Interviewer: The target is a flavin reductase from Micromonospora, with this sequence: MLNERVDGDAHQPARPSWDCRACEQPWPCAPAKVCLGEAYAGNRVGLGIYMAGLYDQALTELQLWPAGDVFARFVAWTR

The starting design is a 68-residue minibinder: SKEERIERIAEIVEIGLKYLLSEGVDEPTPVALIDPETGEELGVIEVPPIESLEEVEKIKEKVIKILQ

Computed backbone of the complex, before any changes:
Amino acid sequence: MLNERVDGDAHQPARPSWDCRACEQPWPCAPAKVCLGEAYAGNRVGLGIYMAGLYDQALTELQLWPAGDVFARFVAWTR
Amino acid sequence: SKEERIERIAEIVEIGLKYLLSEGVDEPTPVALIDPETGEELGVIEVPPIESLEEVEKIKEKVIKILQ
């Protein structure tokens, strides 16, 4: 059954804050990481590259965050 | 510009591959190429098992070629 309230995962980032629309935690929040891990099960390379793309976007919007912290937030967890 | 976008996508692929190289990818893996600004899937490449940074560069070249 499709969830018509959400065009996919309810735990999606708001822009430009990158806070989760559902739980307001910094995205990717824990539920988002679970969903992404399930969607990319067996494809760590694909997940890492997808998150690196979001990291690239987030760097320009999270200007008060050190770049290394943005990398850790978006990419390092995909290991 | 289109050229800048293609280069950015190639750099994103390089970042992900270098970061995950040490994890021991042992089978060819499909990877979607995503427009970083729109989220649109622009194509898919198959990433073979990679043992060296030289192989990462070859994949980067494939990405650029496919997106042109």

How does it sit on the target?

Designer: Mainly through its first helix. Binder I12, V13, I15, L17 and L20 cover a helical patch formed by target V45, I49, A52 and G53. At one end, binder R8 forms a salt bridge with target D56; at the other, binder E23 pairs with target R44 and R79. The first strand and a loop add contacts alongside. All structures and binding effects here are computed, with none tested by experiment.

Interviewer: With that design as the reference, what does the binder mutation Y19A do?

Designer: Y19, on the first helix, lies against target F71, V75, A76 and R79 and hydrogen-bonds to the A76 backbone. Alanine is predicted to boost binding. It only grazes the target, but binder I15 now reaches target Y55 and binder L20 reaches target R79, so the ring may have kept its neighbors from settling. This design becomes the reference.

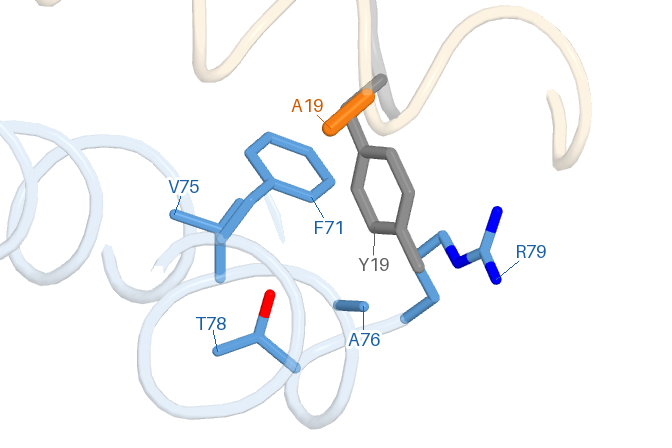
Y19A beside target F71, V75, A76 and R79, with the old side chain gray, the new one orange and target residues blue. The close-ups each come from a single predicted structure, whose polar contacts are dashed; the discussion ignores those that don't recur across predictions.

Interviewer: What about G16Y, a turn earlier?

Designer: G16 makes faint contact with target G48, I49 and A52. Tyrosine is predicted to diminish binding sharply. No reliable pose emerges, so contacts cannot tell us why, and the reference stays.

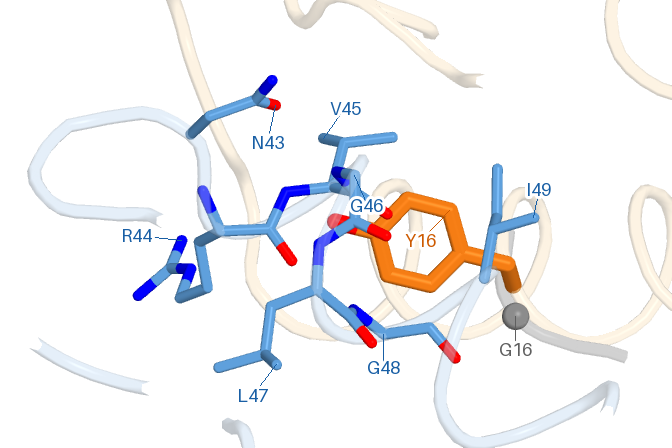
G16Y laid onto the reference pose, near target V45, G48 and I49.

Interviewer: And A19E?

Designer: A19 just brushes target F71, V75 and R79. Glutamate is predicted to diminish binding greatly, leaving the binder's placement uncertain. Target R79 offers an opposite charge, but a carboxylate probably costs too much beside the other two, which are hydrophobic.

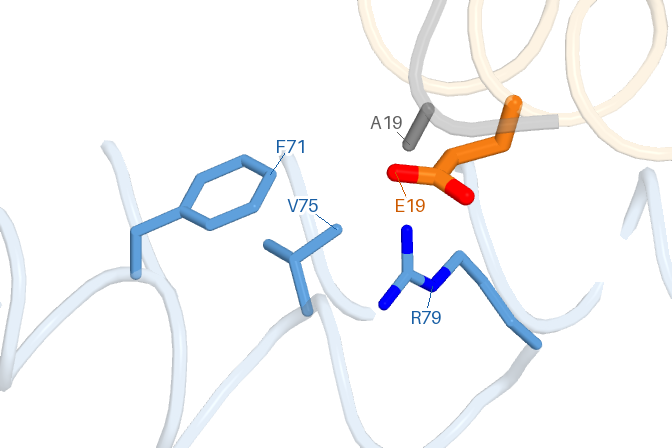
A19E overlaid on the reference pose, with target F71, V75 and R79.

Interviewer: E11R reverses a charge on the first helix. What follows?

Designer: E11 has no stable contact with the target. The mutation is predicted to boost binding and joins Y19A in the reference. R11 makes no lasting contact either; one possible explanation is that a positive charge suits the nearby target D56 better than a negative one.

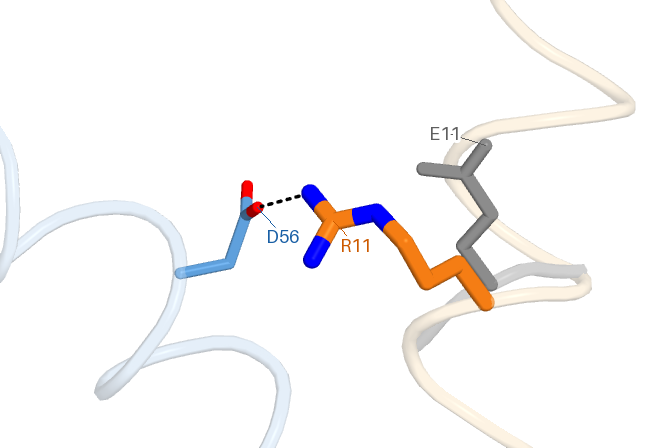
E11R with target D56.

Interviewer: How does V13L fare?

Designer: V13, also on that helix, rests on target I49. Leucine is predicted to diminish binding, so valine stays. It touches the same residue, which leaves the cause unclear, though its extra length may fit less well.

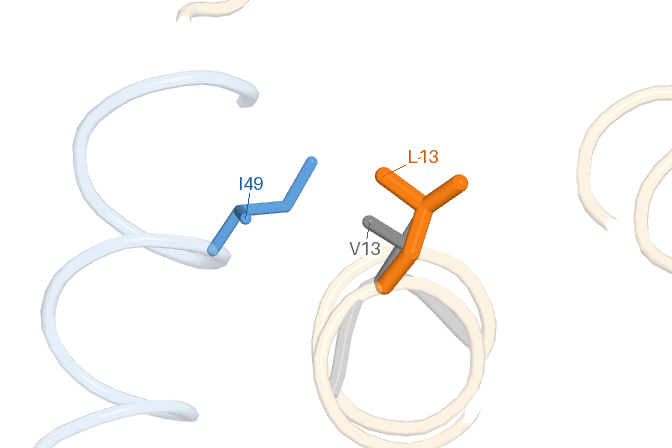
V13L beside target I49.

Interviewer: What does G16Y do in the current reference?

Designer: G16 still skims target G48, I49 and A52. Here tyrosine is predicted to boost binding greatly, and it is carried forward. The binder shifts, and the ring lies across target V45, G48, I49 and R79, with a hydrogen bond to R79. Binder R11 and I15 settle against target D56 as binder R8 and I12 let go of it. Binder A19 meets target F71, while binder V13 leaves target I49.

Target G48 has no side chain, which plausibly leaves room for a ring. Yet this design differs from the earlier G16Y only by E11R, so the benefit depends on that mutation, perhaps because arginine supports the shifted pose.

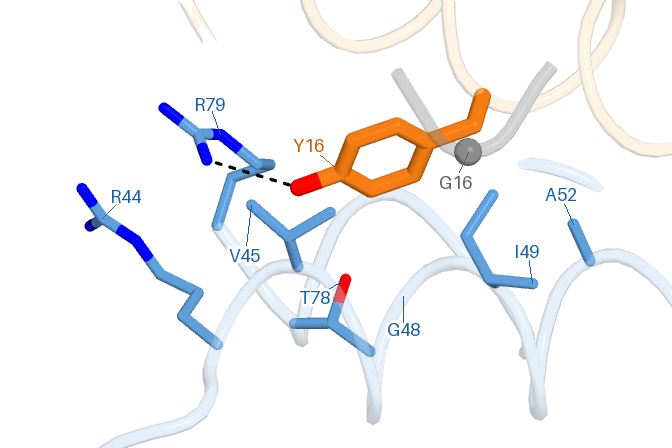
G16Y among target V45, G48, I49, A52 and R79.

Interviewer: What happens next door with I15K?

Designer: I15 nestles among target A52, Y55, D56 and F71. Lysine is predicted to diminish binding severely, and no dependable pose results. Although it could pair with target D56, it would probably bury a charge in a mostly nonpolar site.

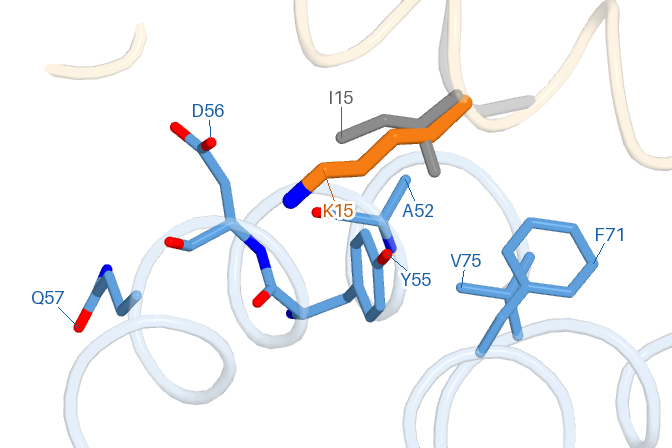
I15K placed on the reference pose, with target A52, Y55, D56 and F71.

Interviewer: And R11K?

Designer: R11 now lies against target D56 and forms a salt bridge with it. Lysine is predicted to diminish binding substantially. It keeps both interactions, but binder Y16 and L20 lose their packing against target R79 and binder I34 leaves target I49, while binder T29 gains target V45. Charge alone seems insufficient; arginine's broad, flat end group may position the helix better.

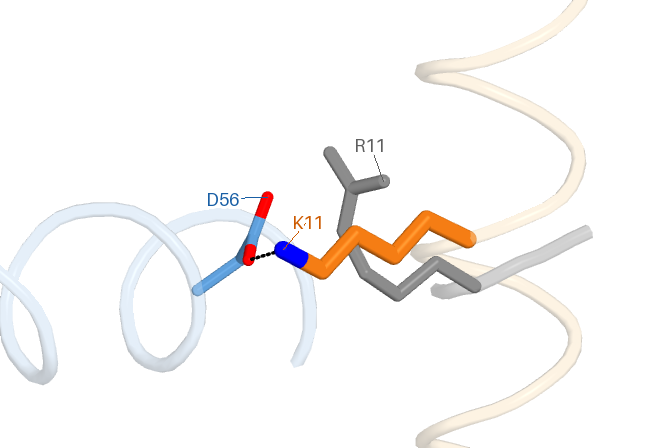
R11K next to target D56.

Interviewer: What about A19D?

Designer: A19 sits against target F71. This mutation is predicted to diminish binding steeply. Aspartate keeps that contact and adds a salt bridge to target R79, but the binder moves, and its I15 loses target A52 and Y55. The new charge pair apparently cannot pay for the disturbed packing.

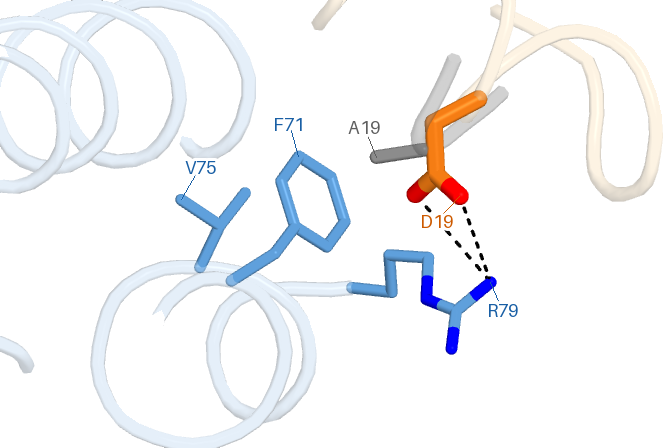
A19D with target F71, V75 and R79.

Interviewer: A19Y restores the starting residue. What is the result?

Designer: It replaces the methyl group touching target F71, and is predicted to diminish binding greatly. The ring reaches target F71, V75 and R79, but binder I15 loses target F71, and binder Y16 loses both its packing and its hydrogen bond with target R79. A large residue here seems to compete with its own neighbors.

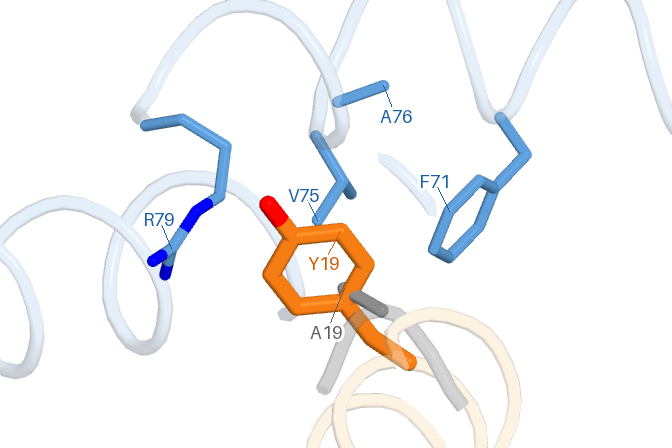
A19Y beside target F71, V75, A76 and R79.

Interviewer: How about R11S?

Designer: That removes the arginine paired with target D56, and is predicted to diminish binding sharply. The design has no trustworthy pose. Serine is short and neutral, so it presumably supplies neither the reach nor the charge.

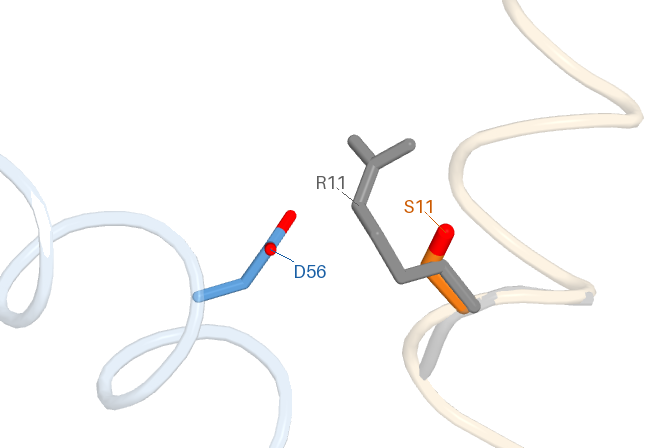
R11S superimposed on the reference pose, with target D56.

Interviewer: What does I15F do?

Designer: I15 spans target A52, Y55, D56 and F71. Phenylalanine is predicted to diminish binding by a wide margin. Of those four it keeps only Y55 and F71; the pose changes, and binder Y16 parts from target R79. The ring may be too bulky for the helix to sit as before.

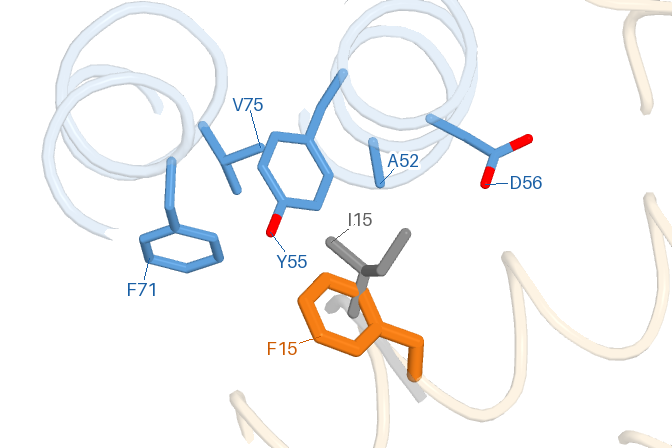
I15F among target A52, Y55, D56 and F71.

Interviewer: And a smaller side chain, I15A?

Designer: This trims the isoleucine lying between target A52, Y55, D56 and F71. It is predicted to diminish binding severely, with no convincing placement of the binder. A methyl group probably leaves too much of the site unfilled.

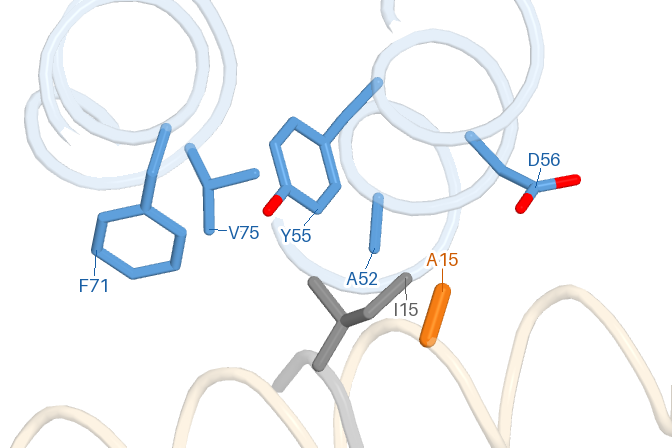
I15A with target A52, Y55, D56 and F71.

Interviewer: What about the isomer, I15L?

Designer: Isoleucine meets those same target residues with a side chain that branches next to the backbone. Leucine, branching a carbon farther out, is predicted to diminish binding greatly. Its pose is unresolved, but with size and hydrophobicity so similar, shape is the likely cause. The reference keeps I15.

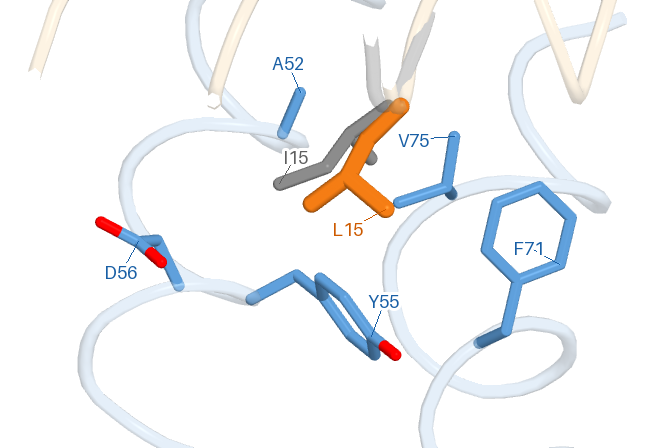
I15L laid over the reference pose, near target A52, Y55, D56 and F71.

Interviewer: On the first strand, what does A32W do?

Designer: A32 only grazes target I49. Tryptophan is predicted to diminish binding substantially. It contacts target V45 and I49, but binder V31 and I34 both lose target I49, suggesting that it displaces useful packing.

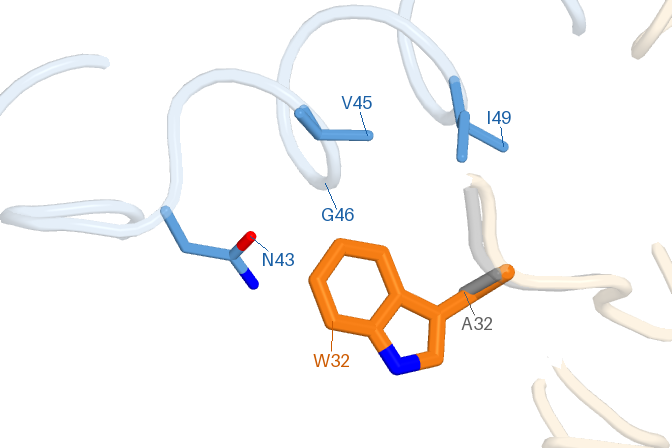
A32W near target N43, V45, G46 and I49.

Interviewer: Back on the first helix, what about E23N?

Designer: E23 rests against target R79 and forms a salt bridge with it. Asparagine is predicted to diminish binding sharply. It makes a backbone hydrogen bond with target R44 instead, the binder shifts, and its R11 loses target D56. The charge pair at one end of the helix may help hold the other end in place.

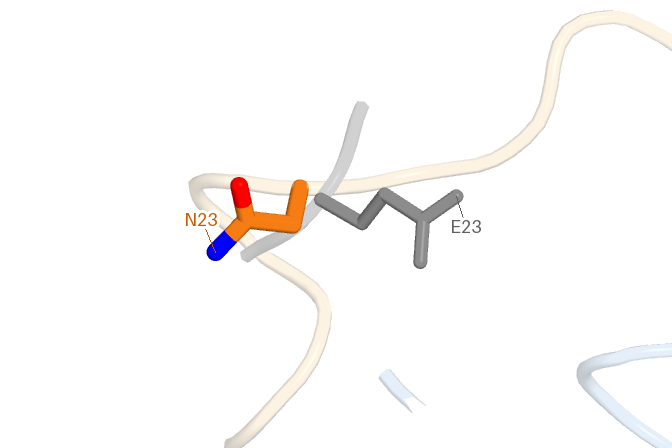
E23N, with the reference binder laid onto the new pose.

Interviewer: And K18N, on the same helix?

Designer: K18 has just a glancing contact with target F71. The mutation is predicted to diminish binding greatly. N18 makes no consistent contact, the pose moves, and binder I15 loses target A52 and Y55. The local contacts don't explain so large an effect, though asparagine's weaker preference for helices could contribute.

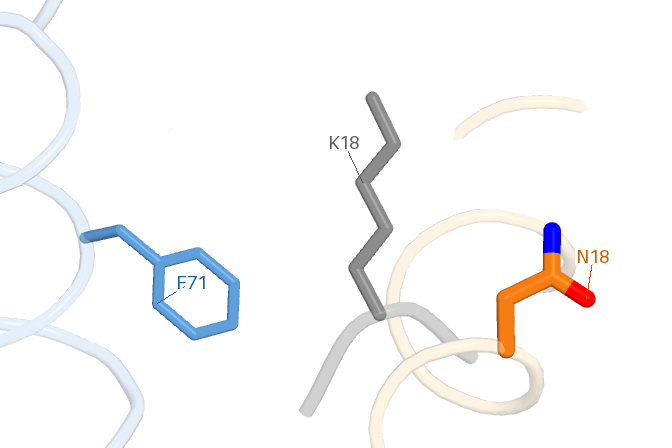
K18N beside target F71.

Interviewer: Which design comes out best overall?

Designer: The one combining E11R, G16Y and Y19A. Together they are predicted to boost binding greatly over the start, with a confidently modeled interface. Its sequence is: SKEERIERIARIVEIYLKALLSEGVDEPTPVALIDPETGEELGVIEVPPIESLEEVEKIKEKVIKILQ

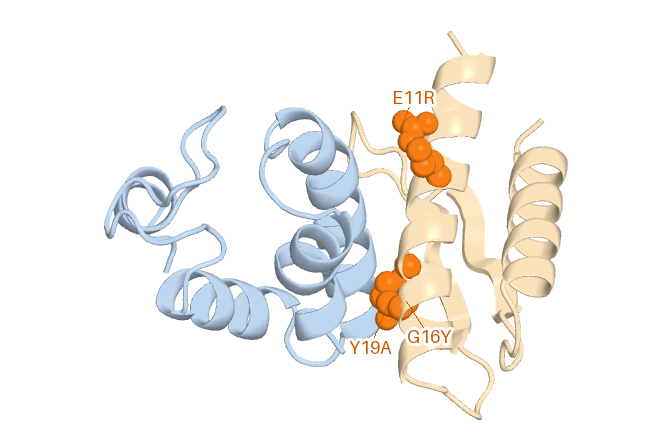
The final complex, with the target pale blue, the binder pale orange and the side chains from E11R, G16Y and Y19A as orange spheres.

Interviewer: So what does this target want from a binder?

Designer: The predictions favor a helix held by a salt bridge at each end of its contact face: binder R11 to target D56, and binder E23 to target R79. Between them, they favor isoleucine at binder position 15, against target Y55 and F71, and, once R11 is present, tyrosine at 16, lying over target G48 and hydrogen-bonding to target R79. Position 19 does best with a small alanine. Binder I12, L20, V31 and I34 complete the modeled packing, and V13, K18 and A32 are each preferred to the one alternative tried.

They disfavor bulk or negative charge at binder position 19, tryptophan at 32 and loss of the acid at 23. Even conservative swaps at 11 and 15 are predicted to be costly, as are side chains that gain contacts of their own at their neighbors' expense.